Mutations in a minibinder against an InsJ-like helix-turn-helix protein

The starting design is a helical minibinder of 76 residues that lays its first and third helices against the target, an insertion element IS150 protein InsJ-like helix-turn-helix domain-containing protein from Flavobacteriales. Nothing here is measured in the lab: every structure and every outcome is a computed prediction.

Starting design: SSEEELEEALQEYYEKARELFLLMKSKGSSPKSIAKAKKRYKKAKKKAKRLQKANPNASVAASVLMRALLRAFPFN

Target, possibly one domain of the full protein: MEHKRPDYKRIYNDIIAEKYPHKSADCQGILEKKELSVLDIIKLNTLIFDNKDKETKVFNNRHRSYNKSGILEILDYQKKNKLNNTEVASHFNLSRSTITKWKKLFLQTRV

Computed backbone of the complex, before any changes:
């Protein structure tokens, strides 16, 4: 059974080219990657729509759930950068308890 | 799954939003073609919004994309 996932790289390339061409240079490094991680998608939205937007700030606070691959990328980022749970949570606008919950879910279920 | 349904709906919403945008940008597009594309866009947008409300914590990537589409393609 086929599942049609969003082509995030193409979608963001199109949005920037058609609506926000002045943001192209800021986003180029991210969009040149072969595949975009959840972290990359979050960064793209911040760059394109600017942190000045009150709605973007509220959005980041309310959307704390991630799919499995995005969670693993955040935990890998924490490991590679030697961050404690509080530091990594702050970096991605998450709570420390969210990081703790993710570690319990994914480290306990390694098979 | 509900996450997969949301992701599929977001891809469709994007496709219809872009189709409508390009038709409105083109000088040769008929009012009938634009109206048809707008109807498809509204249907896809409503479905994606409904599925997101049903799964507010299903995926951050999907939620971020929904917001991006709403801001990039603000059609009535």
């Amino acid at each position: 059974m086929e599942h049609k996932r969003p082509d995030y790289k193409r979608i963001y390339n199109d949005i920037i080219a058609e609506k926000y061409p002045h943001k192209s240079a800021d986003c180029q490094g991210i969009l040149e990657k072969k595949e975009l991680s959840v972290l990359d998608i979050i960064k793209l939205n911040t760059l394109i729509f600017d942190n000045k937007d009150k709605e973007t700030k509220v959005f980041n606070n309310r959307h704390r759930s991630y799919n499995k691959s995005g969670i693993l990328e955040i935990l890998d980022y924490q490991k590679k950068n030697k961050l404690n749970n509080t530091e990594v949570a702050s970096h991605f606008n998450l709570s420390r308890s969210t990081i703790t919950k993710w570690k319990k879910l994914f480290l306990q279920t390694r098979v | 799954s509900s996450e997969e349904e949301l992701e599929e709906a977001l891809q469709e919403y994007y496709e219809k939003a872009r189709e409508l945008f390009l038709l409105m940008k083109s000088k040769g597009s008929s009012p009938k073609s634009i109206a048809k594309a707008k109807k498809r866009y509204k249907k896809a947008k409503k479905k994606a919004k409904r599925l997101q409300k049903a799964n507010p914590n299903a995926s951050v990537a999907a939620s971020v994309l929904m917001r991006a589409l709403l801001r990039a393609f603000p059609f009535n």

Binder helix 1 makes many of the polar contacts, running from target H3, K4 and R5 along to D14, E18 and K19. Binder helix 3 covers a more hydrophobic surface that includes target Y8, I11, Y12, I15, I42 and F49. Each mutant is made from the running best and compared with it, beginning with this design.

The first mutant carries E4->Y and A72->P. Binder E4 rests against target H3, while binder A72, in helix 3, touches target I15 and hydrogen-bonds through its backbone to K19. The pair is likely a major setback. No reliable bound structure emerges, so the new contacts are unknown. Proline lacks an amide hydrogen and may distort the end of the helix, though the tyrosine could also contribute.

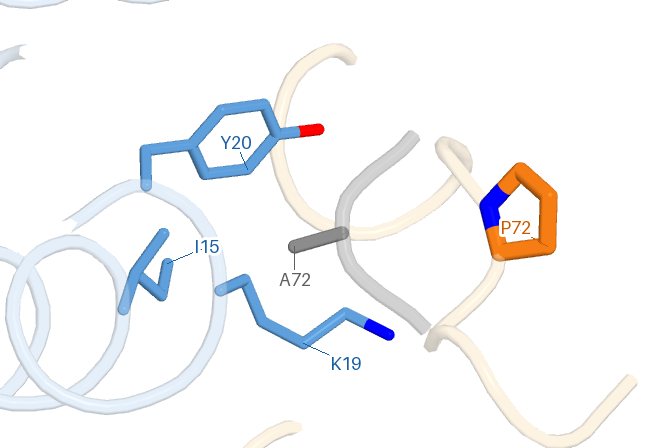
Binder A72->P beside target I15, K19 and Y20, with the old side chain gray, the new one orange and target residues blue. The close-ups each come from a single predicted structure, whose polar contacts are dashed; only those that persist from model to model count as bonds in the text.

Next come L10->I and L65->F. Binder L10 only grazes target P6, but binder L65 nests among target P6, Y8, I11 and Y12. Adding these mutations should make binding far weaker. The mutant cannot be placed on the target with confidence. A rigid phenyl ring may be too large for the pocket, and beta-branched isoleucine suits a helix less well than leucine.

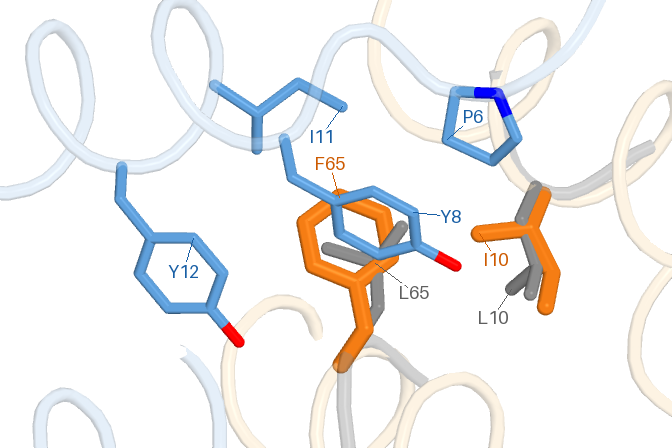
Binder L65->F and L10->I with target P6, Y8, I11 and Y12.

L10->M and R71->F alter the same glancing contact with target P6 and an arginine that lies against target F49. When they are applied, the predicted hold on the target weakens. Binder M10 still grazes P6, binder F71 touches target F49 and T56, and binder R67 reaches target N60. These added contacts do not explain the loss, although removing a positive charge near target D53 might matter.

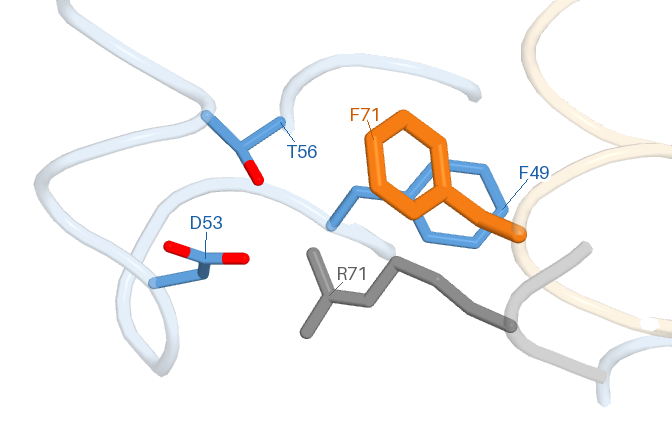
Binder R71->F with target F49, D53 and T56.

S59->Q and R67->N change a binder loop serine that brushes target S65 and N67, and an arginine resting on target F59. Modeling suggests that the binder retains about the same affinity, and the running best stays. Binder Q59 settles against target N67, the new asparagine keeps the F59 contact, and binder V60 reaches target G70. This edge of the interface seems tolerant of different polar side chains.

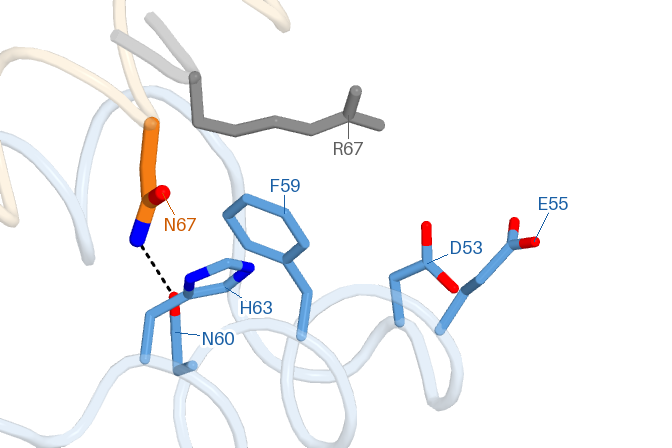
Binder R67->N with target D53, E55, F59, N60 and H63.

E8->D and R67->K both preserve charge, at binder positions that touch target H3 and K4, and target F59, respectively. The pair is likely a wash and is not kept. Binder D8 hydrogen-bonds to target H3, binder K67 only skims target F59 and N60, and binder Q11 leaves target P6. Close packing at binder position 67 again looks less than critical.

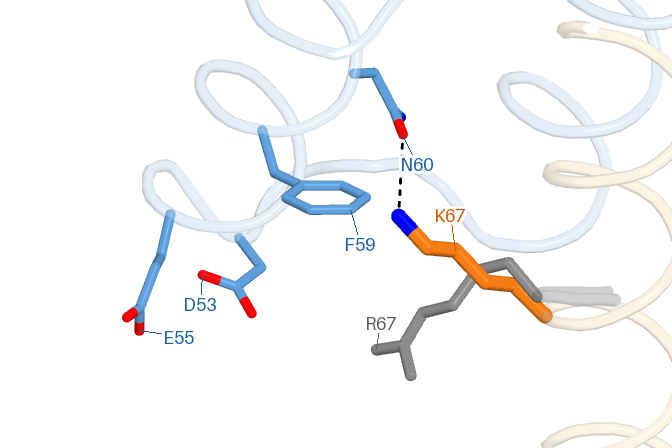
Binder R67->K with target D53, E55, F59 and N60.

In the mutant with F21->W and L65->M, the old phenylalanine lies across target E18 and K19, and the old leucine fills the pocket beside target Y8. Binding is expected to become weaker. Binder W21 keeps both neighbors, while binder M65 touches target P6, Y8 and I11 but no longer Y12. Flexible methionine may fit less snugly than branched leucine, but a cost from the larger tryptophan cannot be excluded.

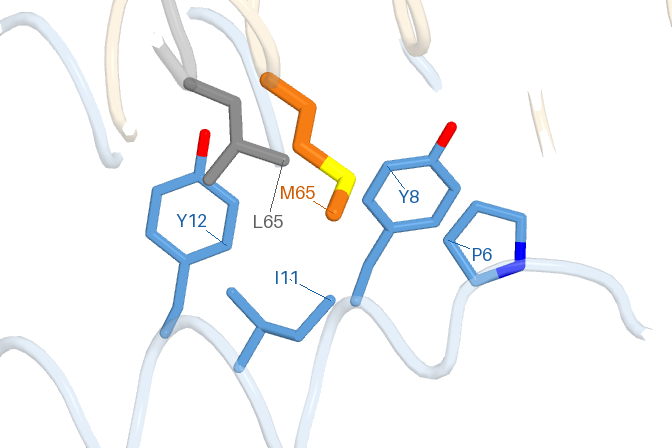
Binder L65->M with target P6, Y8, I11 and Y12.

E7->R is paired with A61->N. Binder E7 forms a salt bridge with target R5, hydrogen-bonds to H3 and touches P6, while binder A61 sits against target Y8. With both applied, contact with the target should weaken sharply. Binder R7 keeps only the P6 contact and puts its positive charge near target R5. Binder N61 meets target Y8, V38 and I41. Charge repulsion and a polar amide in hydrophobic surroundings are both plausible causes.

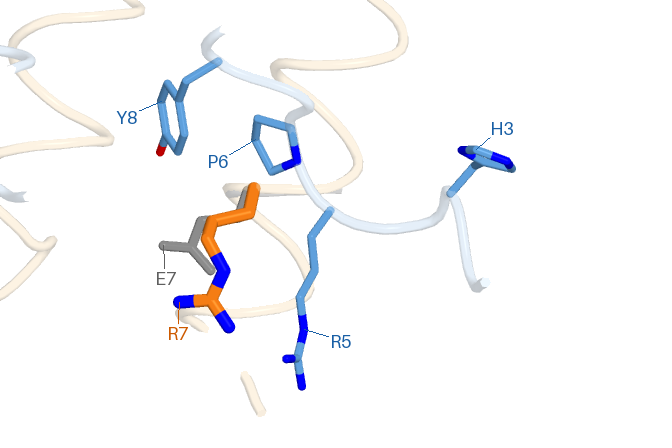
Binder E7->R with target H3, R5, P6 and Y8.

Y14->L and V60->A involve both contacting helices. Binder Y14 lies on target I11 and D14 and hydrogen-bonds to the latter, and binder V60 touches target I42. Modeling suggests a large loss of affinity and yields no trustworthy arrangement of the two chains. Leucine cannot supply the tyrosine's hydrogen bond, and alanine offers less hydrophobic surface than valine, so either could be responsible.

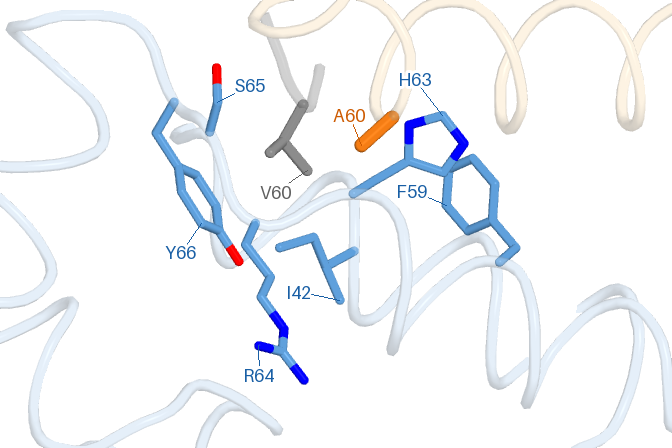
Binder V60->A with target I42, F59 and H63 through Y66.

Y14->L returns, now with E15->D, at a binder position that has no steady contact with the target. This too is likely a major setback, and the binding geometry is uncertain. Two large losses sharing Y14->L point toward the tyrosine's contacts with target I11 and D14. The mutation is never tested alone, however, and aspartate may itself destabilize helix 1.

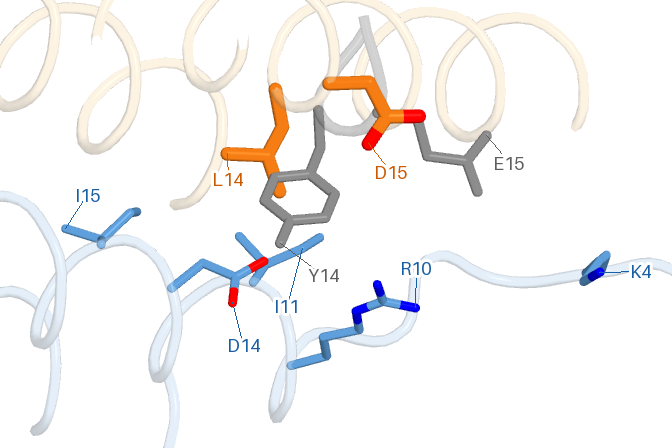
Binder Y14->L and E15->D with target K4, R10, I11, D14 and I15.

A68->H and R71->H fall on neighboring turns of helix 3. Binder A68 faces target Y12 and F49, and binder R71 shares the F49 contact. Adding the two histidines should make binding much weaker. With no dependable model of the complex, the reason is a guess: an imidazole ring may not fit where alanine's methyl group meets two aromatic side chains.

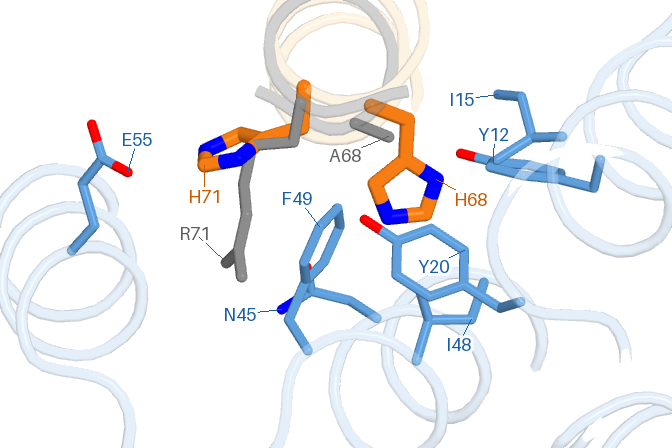
Binder A68->H and R71->H with target residues including Y12, I15, N45 and F49.

L22->S replaces a binder leucine that just reaches target E18, and N55->D a loop residue with no lasting target contact. When they are applied, the predicted hold on the target persists about unchanged, and neither is carried forward. Neither new side chain engages the target, which probably explains the tolerance. The backbone of binder A62 gains a hydrogen bond to target Y8, without evident benefit.

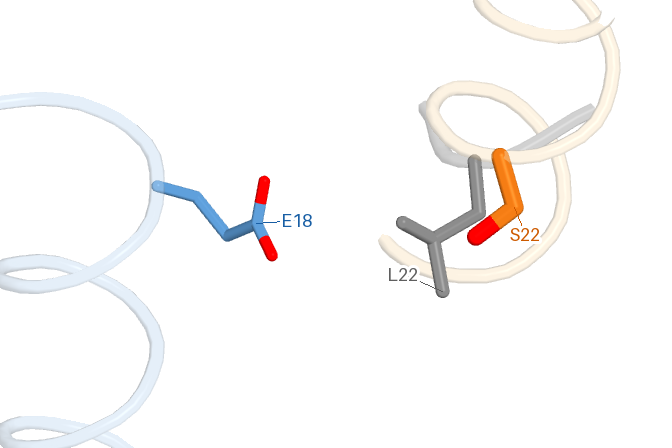
Binder L22->S with target E18.

E7->Y and Y14->R replace the binder's salt-bridge partner for target R5 and the ring that lies on target I11 and D14. Modeling suggests that the binder loses much of its affinity, and its placement becomes unreliable. Tyrosine cannot supply the negative charge at position 7. Arginine could in principle pair with target D14, but it is probably a poor substitute for an aromatic ring against I11.

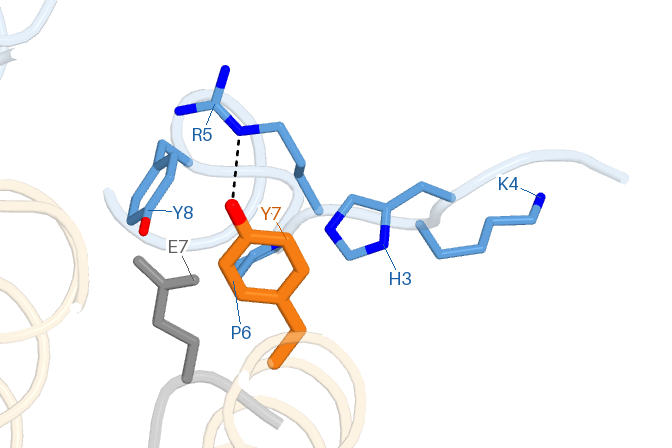
Binder E7->Y with target H3, K4, R5, P6 and Y8.

E7->L and A72->Y revisit the glutamate beside target H3, R5 and P6 and the alanine beside target I15 and K19. The combination is likely a setback. Binder L7 touches only P6, and binder Y72 contacts I15 and K19 without the backbone hydrogen bond. Binder F21 also leaves target K19, and binder R18 nears the like-charged target R10. The lost salt bridge is a reasonable suspect, since all three replacements of E7 remove its negative charge.

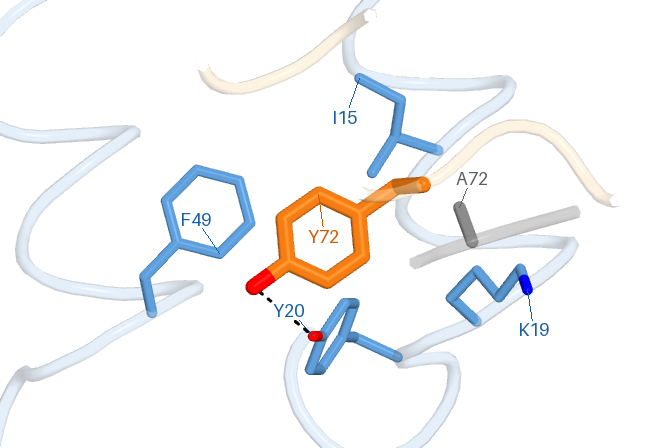
Binder A72->Y with target I15, K19, Y20 and F49.

E8->S comes with V64->L. Binder E8 lies against target H3 and K4, and binder V64 against target N45. Adding these mutations should make binding tighter, and this mutant becomes the running best. Binder L64 reaches target I41 and I42 as well as N45, binder S8 lightly touches target K4, and the backbone of binder A62 hydrogen-bonds to target Y8. The longer leucine plausibly covers more hydrophobic surface, though its effect cannot be separated from the serine's.

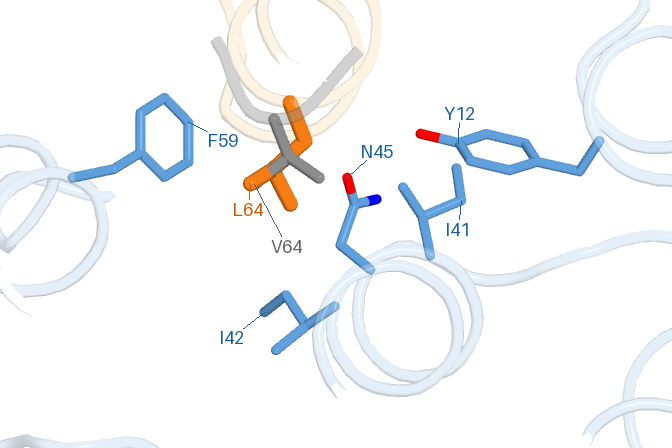
Binder V64->L with target Y12, I41, I42, N45 and F59.

With S8 and L64 in place, S63->K and F73->Y change binder residues that touch target F59 and I15, respectively. When they are applied, contact with the target should strengthen, and both join the running best. Binder K63 has no steady partner, and binder Y73 stays on I15. Elsewhere, binder Q11 and E15 engage target K4, by packing and by a salt bridge, while binder A62 loses its bond to target Y8. The mutated residues' own contacts do not explain the gain, which may reflect a small shift in how the binder sits.

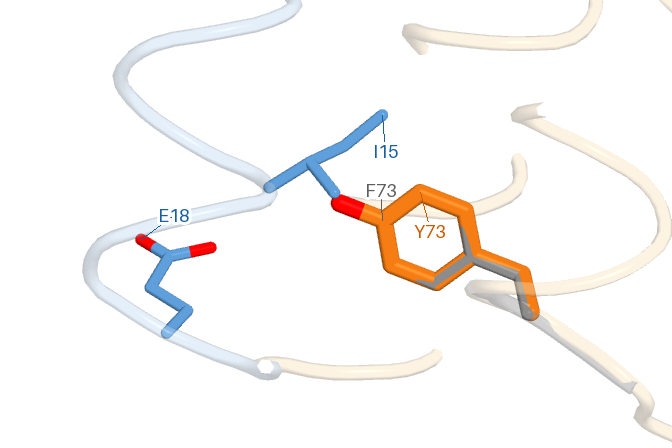
Binder F73->Y with target I15 and E18.

On this background come E12->D, at a binder position without a steady target contact, and F21->Y, on the ring spanning target E18 and K19. Modeling suggests that the binder retains its affinity, and the running best stands. Binder Y21 keeps both neighbors and hydrogen-bonds to the E18 backbone, but binder Q11 and E15 let go of target K4. The changes may cancel, or each may count for little.

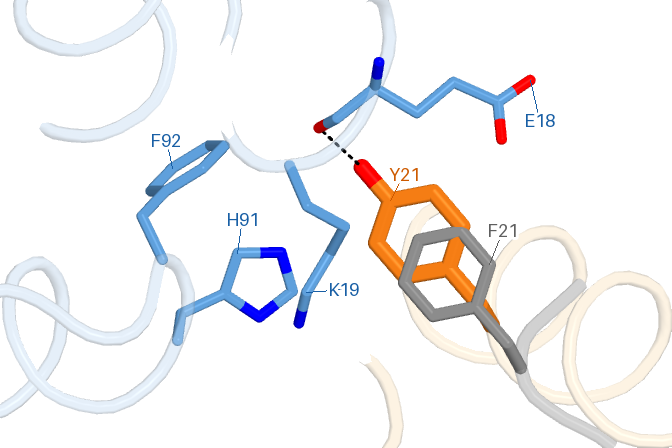
Binder F21->Y with target E18, K19, H91 and F92.

L20->V is combined with A62->H. Binder L20 makes no regular contact with the target, and binder A62 only brushes target Y8. The pair is likely a wash and is left behind. Binder V20 remains uninvolved, binder H62 hydrogen-bonds to Y8, and binder R67 and R71 form salt bridges with target E55 and D53, respectively. Such polar contacts may gain little because they replace interactions with water.

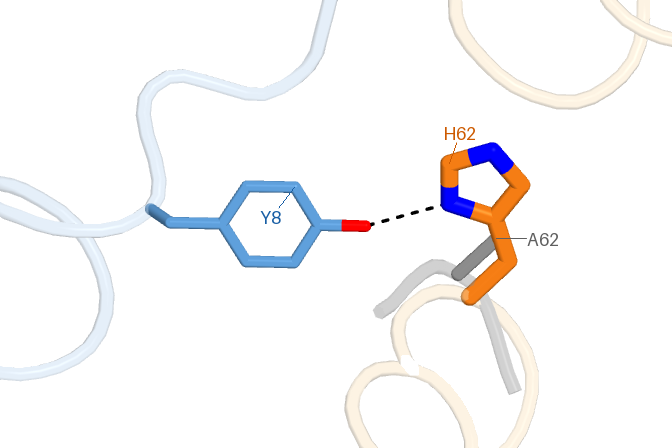
Binder A62->H with target Y8.

A62->H is also tried with V60->P, which replaces a valine now touching target V38 and I42. Adding the pair should leave binding about the same, so the running best is unchanged. Binder P60 keeps only V38, and binder H62 again bonds to target Y8. Binder E7 picks up target H3, and binder Y73 hydrogen-bonds to target E18. Proline is probably tolerated because position 60 begins helix 3, where no amide hydrogen is needed for helical bonding.

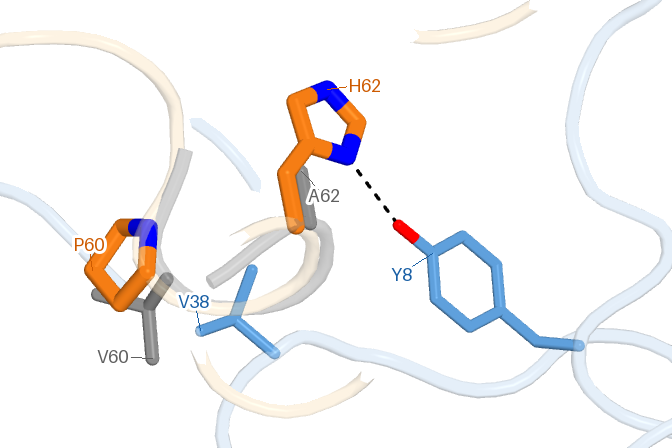
Binder V60->P and A62->H with target Y8 and V38.

The best design overall carries E8->S, S63->K, V64->L and F73->Y. It is predicted to bind far better than the starting design, and its interface is modeled with confidence.

Final design: SSEEELESALQEYYEKARELFLLMKSKGSSPKSIAKAKKRYKKAKKKAKRLQKANPNASVAAKLLMRALLRAYPFN

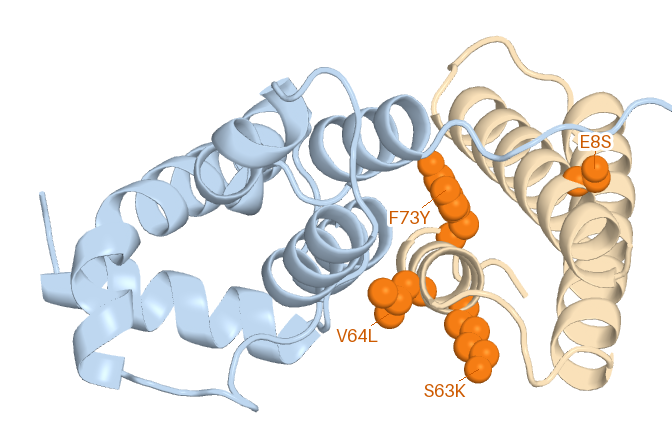
The whole final complex, with the target pale blue, the binder pale orange and side chains that differ from the start as orange spheres.

Because every mutant carries two mutations, preferences at single positions remain inferences. On binder helix 3, the predictions favor hydrophobic side chains matched to the available space: leucine at 64 to reach target I41 and I42, leucine at 65 among target P6, Y8 and I11, and alanines at 61, 68 and 72, facing target Y8, the Y12 and F49 pair, and I15, respectively. On helix 1 they favor glutamate at 7 opposite target R5 and tyrosine at 14 against target I11 and D14. Binder R18, never mutated, pairs with target D14 and E18, and either phenylalanine or tyrosine serves at binder position 21. Serine at 8 is favored together with leucine at 64, as is lysine at 63 together with tyrosine at 73.

Binder positions 12, 20, 22, 55, 59, 62 and 67 appear to tolerate the changes tried, and extra polar contacts alone do not reliably help. The predictions favor avoiding a neutral or positive residue at 7, loss of the tyrosine at 14, phenylalanine or methionine at 65, larger side chains at 61, 68 and 72, aromatic rings in place of the arginine at 71, and proline at the far end of helix 3.